# A minibinder against a RelE/ParE family toxin

A proline, presenting its rigid, nonpolar ring from a loop, marked the binding site on this type II toxin-antitoxin system RelE/ParE family toxin from a Dehalococcoidia bacterium. Beside it ran strands bearing a mixture of hydrophobic and charged side chains.

Target sequence: MLAEVRWTPFADSQYQALTRRFPRARAAIDGALRTIGVAGRQLPVAPNSGGLRTVETRRLASVPHLVLIFSEDSEGVFWVEEIRLLQRPAP

Starting minibinder, 86 residues: MSDDYTEYLAFYTVLEEILKILRYFLDKYGITDKEERKRIIKNAKEYLKERVKDEDKLYLVYLFFTPRRGRIVLFVREVDDDELLQ

This is the structural model for those sequences.
Amino acid sequence: MLAEVRWTPFADSQYQALTRRFPRARAAIDGALRTIGVAGRQLPVAPNSGGLRTVETRRLASVPHLVLIFSEDSEGVFWVEEIRLLQRPAP
Amino acid sequence: MSDDYTEYLAFYTVLEEILKILRYFLDKYGITDKEERKRIIKNAKEYLKERVKDEDKLYLVYLFFTPRRGRIVLFVREVDDDELLQ
């Protein structure tokens, strides 16, 4: 059963900006949205976050590696609240 | 802007090193209440101990501050072998 996934206004503006700059990012983000809808409740809540979970996008050439930060509301709807670029620091 | 990027990533999981970075973030973002800091560190320790069990594995740890929630997000996962080549 597929859960409902929505965007906060802030996250939606990030999505629009990212897909404008990196058109191929749409596919990666859409894949992450599907993961949330299928299995979001199974993803762990980050400690001290007040209910935030994370999901990473699949790595694609020429697309930044992204993390979607999301939560579940009292009605069981998932909300993407923020997108972050996951950039690996130099060792 | 720091909001666009993860503020901390590490390949190695030494619990005390991660906690040192967490304390730095608590200071940076003005979380100074003694009991709140103890609770945050305690919860982070419990989370890390449950997630980081295998000494033969490398773990990716990332931290960032979420201004909309006023929270520090800590996350850990195993490093994929393919990631070690980058």

All structures and effects described here were computed predictions, and none was tested by experiment. In the starting complex, the binder's second helix and third strand met the loop carrying that proline, P47. Its second strand lay against the target's strands, and its N-terminal segment ran along target residues R84 to R88. Each round made one substitution in the working design, the best design up to that point.

## The N-terminal segment and first helix

Round 1 tried L9A in the binder's first strand, where the leucine rested against target L86, Q87 and R88. Computed binding stayed about the same, and L9 was retained. The alanine only grazed target P89, which suggested that the leucine's packing near the target's C-terminus contributed little.

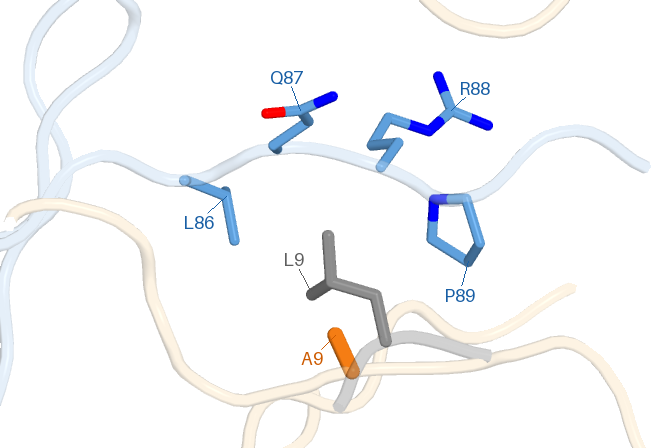
L9A beside target L86, Q87, R88 and P89, with the old side chain in gray, the new one in orange and target residues in blue. Throughout, dashed lines are the polar contacts of just the one model drawn; only those that persist from model to model count as bonds in the text.

Round 2 made Y12H in the first helix, at a tyrosine with no consistent target contact. The variant was predicted to bind better and became the working design. The histidine had no consistent contact either, but elsewhere binder M1 met target L18, and binder R68 formed a salt bridge with target E82. Any benefit was probably indirect, since contacts at position 12 did not explain it.

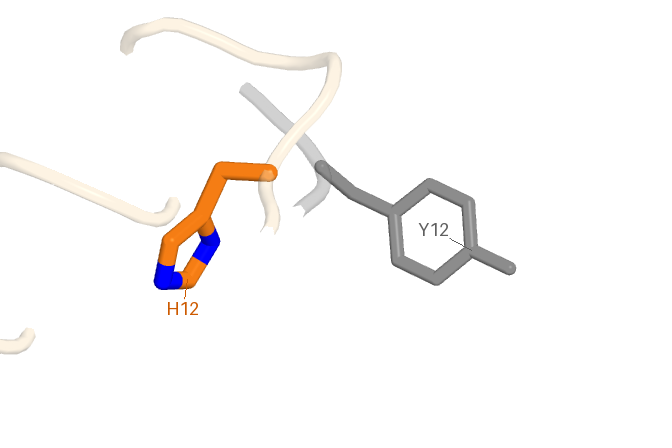
Y12H, with no target residue near enough to be drawn.

Round 3 tested the neighboring F11A. This phenylalanine had touched target R88 at the start but had no steady partner in the working design. Predicted binding was essentially unchanged, so F11 stayed. The alanine likewise made no lasting contact. Binder Y62 lost its hydrogen bond to target T54, apparently at little cost.

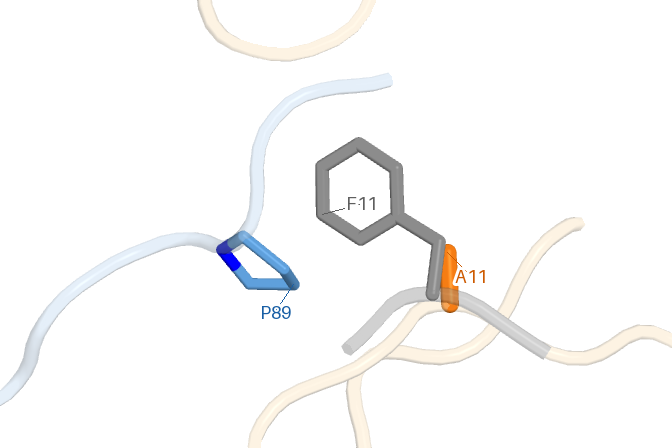
F11A, shown with target P89.

## The binder's strands and their surroundings

Round 4 introduced R71K in the third strand, where the arginine lay against target S49 and hydrogen-bonded to the backbone of target N48. The substitution was predicted to strengthen binding, and the working design became Y12H+R71K.

The lysine kept the S49 contact without the hydrogen bond. Farther away, binder D4 gained a salt bridge with target R84, and binder T6 and Y8 settled against target P89. The M1 contact disappeared, as did backbone hydrogen bonds from binder D4 and Y5 to target L85 and R84. The gain may have come from this N-terminal rearrangement, as the lysine itself added no contact.

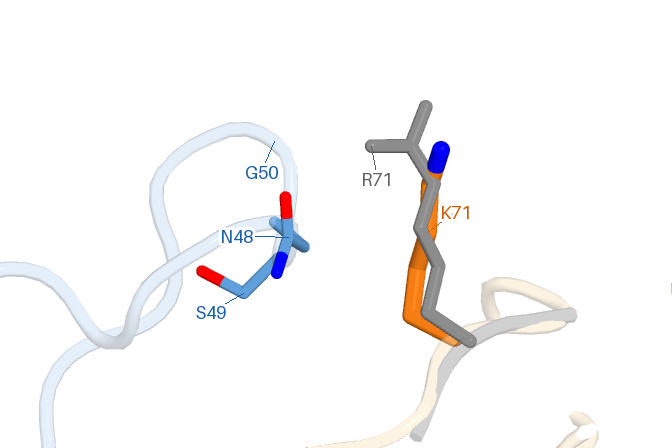
R71K next to target N48, S49 and G50.

Round 5 made Y62M in the second strand. The tyrosine packed against target T54, V67 and L86 and hydrogen-bonded to T54. Computed binding went down sharply, and the change was dropped. Methionine kept only the L86 contact, and new contacts elsewhere did not compensate. Because the hydrogen bond had seemed dispensable in round 3, the likelier cost was losing the ring's broad coverage of this largely nonpolar patch.

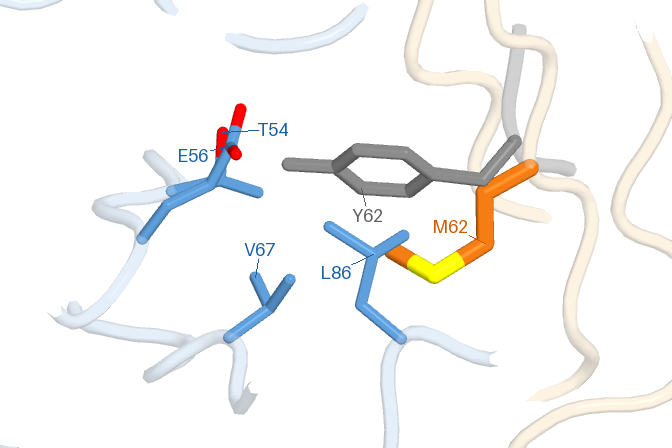
Y62M among target T54, E56, V67 and L86.

Round 6 tried D81E in the third helix, where the aspartate had no steady contact with the target. The variant was predicted to bind much more weakly and was set aside. Glutamate, with the same charge and one more methylene, found no partner either. Binder L60 and F65 gained contacts, but nothing at the interface accounted for the loss.

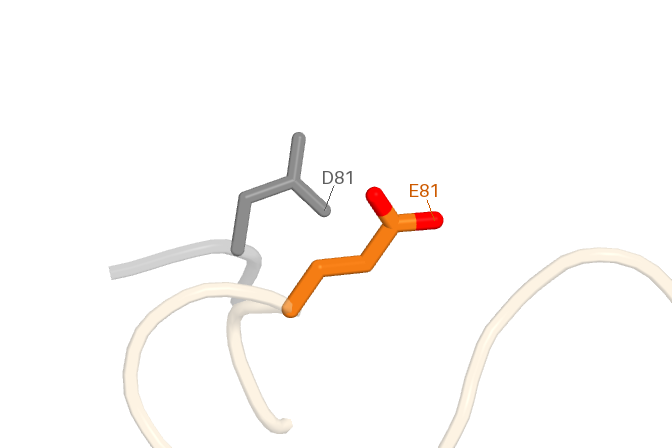
D81E, with the old binder laid onto the new pose and no target residue close enough to draw.

Round 7 placed R68K in the loop between the second and third strands, where the arginine leaned on target F10. This was predicted to weaken binding, so R68 remained. Lysine still touched F10, but its small ammonium group may have suited an aromatic ring less well than arginine's flat guanidinium. The N-terminal contacts gained in round 4 were also lost, and binder R77 came near the like-charged target R59.

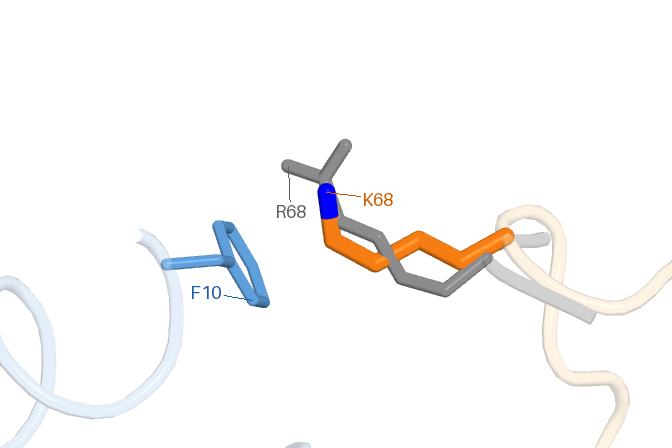
R68K alongside target F10.

## The proline loop and the adjoining target strands

Round 8 made Y47L in the binder's second helix, replacing a tyrosine that lay against target P47. The substitution was predicted to destabilize the complex greatly and was not kept. The variant could not be placed on the target with confidence, so its contacts were unknown. Aromatic rings stack favorably on proline, and leucine plausibly lacked the flat face and reach to do the same.

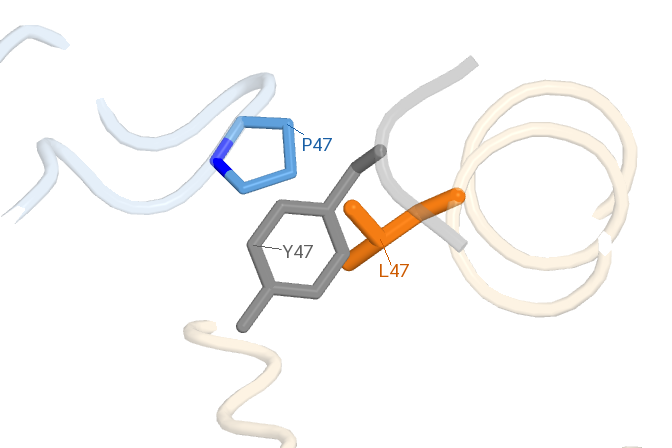
Y47L in the binder, shown with target P47.

Round 9 reversed a charge with R77D in the third strand. The arginine packed against target E56 and formed a salt bridge with it, while sitting near the positive target R88. The variant was predicted to bind far worse and was discarded. Aspartate found a salt bridge with target R59, but it also put negative charge beside E56, and the pose shifted. Turning attraction into repulsion probably outweighed the new pairing.

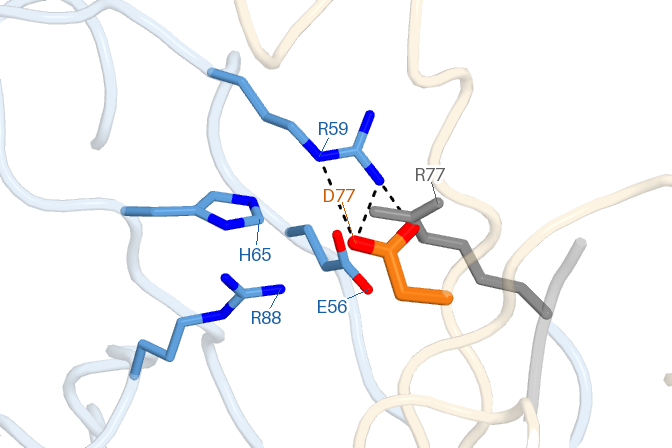
R77D with target E56, R59, H65 and R88.

Round 10 tested L74V, shortening a third-strand leucine that also rested on target P47. Computed binding fell steeply, and L74 stayed. Valine only brushed target A46 and P47. Although still hydrophobic, it appeared too short to maintain close packing against the loop.

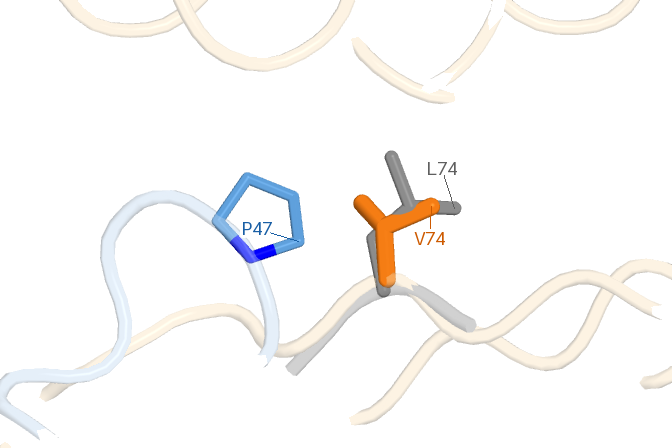
L74V near target P47.

Round 11 tried A44M in the second helix, where the alanine lightly touched target P47 and N48. Much weaker binding was predicted, and the alanine was retained. Methionine did pack against P47, but binder Y62 lost its contact with target V67, among other changes. The added bulk may have disturbed the fit of the surrounding interface.

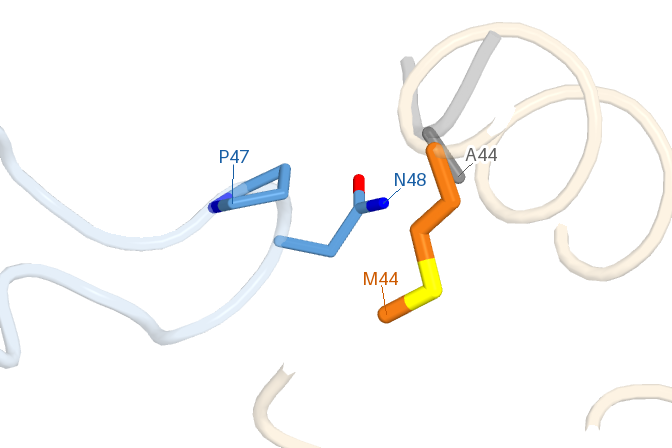
A44M beside target P47 and N48.

Round 12 enlarged a second-strand ring with F64W. The phenylalanine sat against target I69 and R84. The change was predicted to weaken binding substantially and was rejected. Tryptophan touched the same residues, while target R84 switched its salt bridge from binder D4 to E7. The larger indole may have fitted poorly, though the contacts alone did not explain so large an effect.

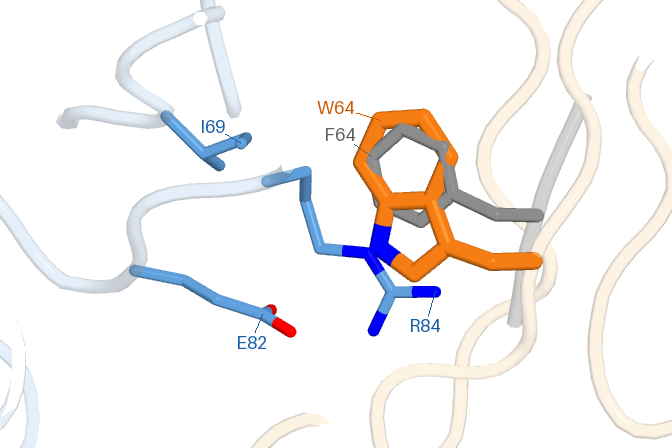
F64W with target I69, E82 and R84.

Round 13 made V73A in the third strand, at a valine in only glancing contact with target A46, L52 and T54. The variant was predicted to bind far more weakly, leaving the working design unchanged. Alanine grazed target A46 and S49, and the binder shifted its pose. Valine favors strand conformations, so it may have been supporting the binder's shape next to L74.

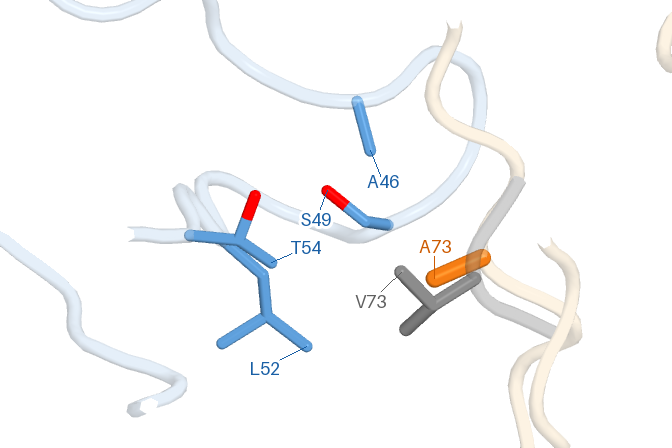
V73A among target A46, S49, L52 and T54.

Round 14 returned to the arginine paired with target E56, this time with R77H. Computed binding went down by a wide margin, and R77 was kept. Histidine touched E56 and hydrogen-bonded to it but formed no salt bridge. Being shorter and mostly uncharged at neutral pH, it was probably a poor replacement even without aspartate's repulsion.

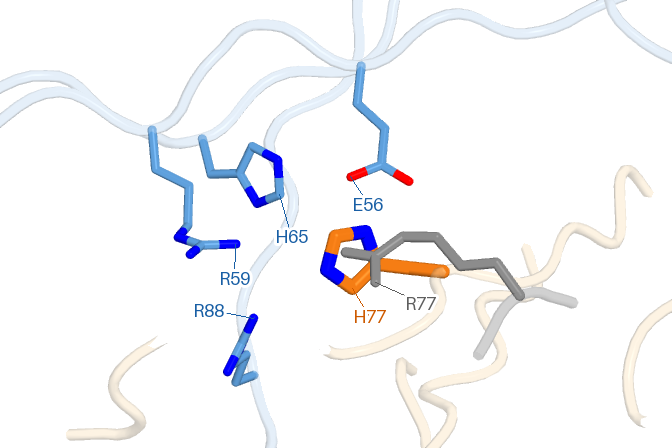
R77H with target E56, R59, H65 and R88.

Round 15 introduced F75D in the third strand, where the phenylalanine skimmed target P44, T54 and E56. The variant was predicted to bind worse and was not carried forward. Aspartate gained a hydrogen bond to T54, but the pose moved and binder L74 came away from target P47. The new polar contact seemed a poor trade for that packing.

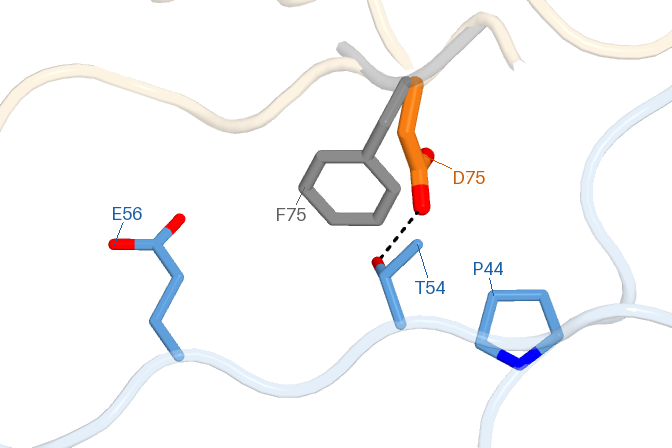
F75D near target P44, T54 and E56.

Round 16 tried L74D, putting a carboxylate in place of the leucine against target P47. This was predicted to destabilize the complex severely, and the leucine stayed. No reliable binding pose emerged. A short, charged side chain would be costly to bury against proline; together with L74V, the result suggested a need for both reach and nonpolar character.

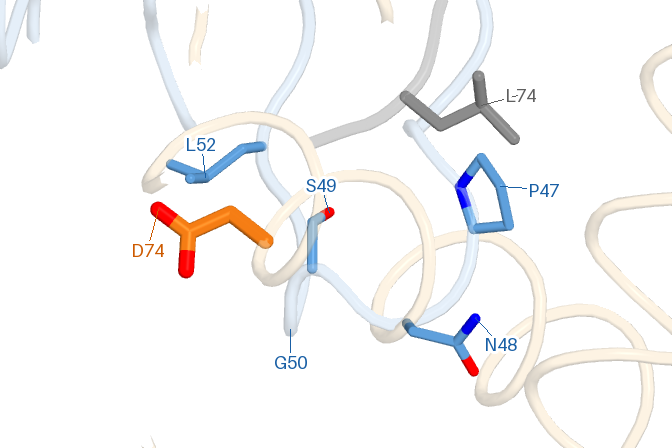
L74D, with the variant laid onto the earlier design's pose beside target P47, N48, S49, G50 and L52.

Round 17 made A44V, a smaller enlargement of the alanine bordering target P47 and N48. Computed binding dropped heavily, so A44 remained. Like methionine, valine packed against P47 while N-terminal contacts were lost. Valine's low helix propensity could have contributed, but limited room was the explanation that fitted both substitutions.

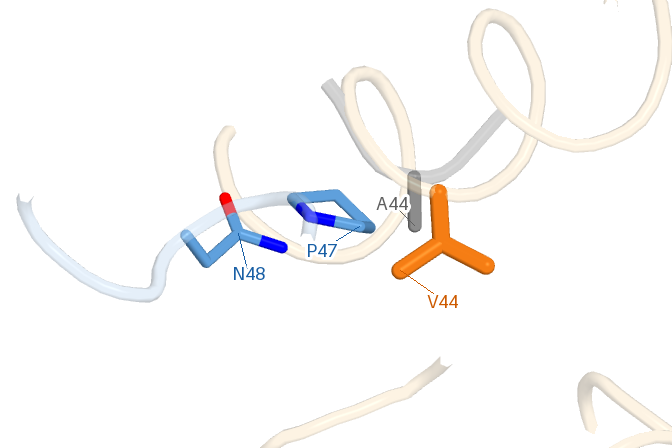
A44V beside target P47 and N48.

## Charge pairs with target R84 and E56

Round 18 tested D4N, removing the charge from the binder aspartate that formed a salt bridge with target R84. The variant was predicted to bind about equally well, and D4 was left in place. Asparagine lay against R84, hydrogen-bonded to target E82 and made a backbone hydrogen bond with target L85. Binder Y5 and T6 regained backbone hydrogen bonds as T6 and Y8 left target P89. This segment seemed to have alternative arrangements of similar value, so losing the D4 salt bridge was unlikely to explain other rounds by itself.

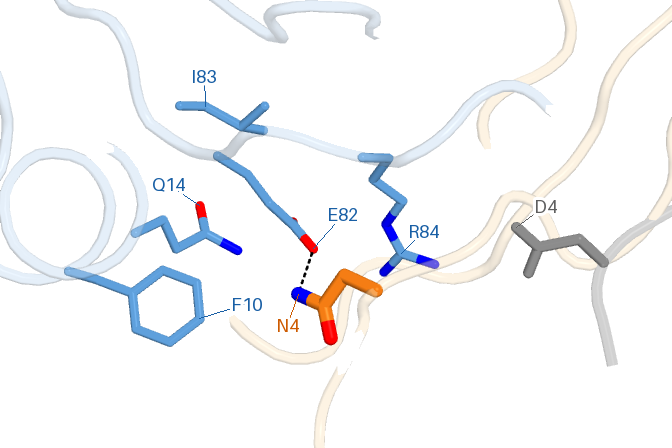
D4N, with the old binder laid onto the new pose near target F10, Q14, E82, I83 and R84.

Round 19 made R77N, replacing the salt-bridge partner of target E56 with a neutral amide. The variant was predicted to bind much worse and was not adopted. Asparagine hydrogen-bonded to E56 but lost both the packing and the salt bridge. As with aspartate and histidine, the likely deficit was the absence of a long, positively charged side chain.

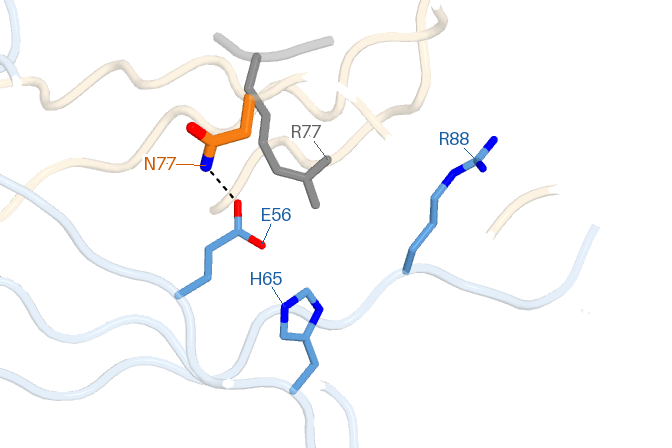
R77N with target E56, H65 and R88.

## The interface as a whole

The best design overall was Y12H+R71K. It was predicted to bind far more tightly than the starting design, and its interface was modelled with confidence.

Final sequence: MSDDYTEYLAFHTVLEEILKILRYFLDKYGITDKEERKRIIKNAKEYLKERVKDEDKLYLVYLFFTPRRGKIVLFVREVDDDELLQ

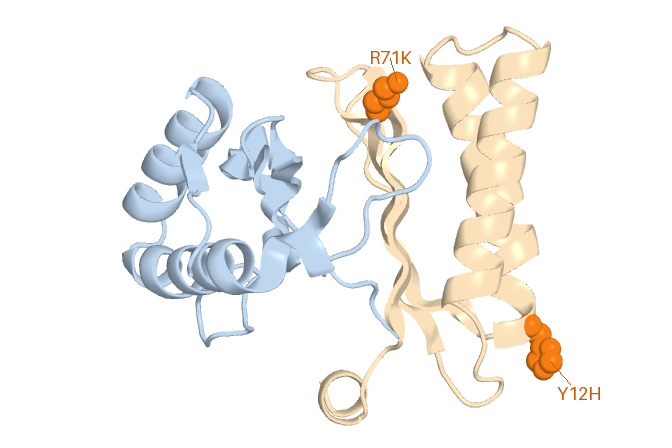
The whole final complex, with the target in pale blue, the binder in pale orange and the side chains changed by Y12H+R71K as orange spheres.

The predictions favored a binder that covered target P47 with an aromatic ring at position 47 and a leucine at 74, leaving a small alanine at 44. Across the target's strands, they favored tyrosine at 62 against T54, V67 and L86, phenylalanine at 64 against I69 and R84, and arginine at 77 opposite E56. Arginine was also preferred to lysine at 68, beside target F10. Histidine at 12 and lysine at 71 were favored for reasons that appeared indirect, while positions 4, 9 and 11 tolerated the substitutions tried.

The changes to avoid, by these predictions, were removing the rings at binder positions 47 and 62, adding bulk at 44 or 64, shortening 74, placing aspartate at 74 or 75, and giving up the positive charge at 77. They also favored keeping V73 and D81, where modest changes greatly lowered computed binding despite little or no direct contact with the target.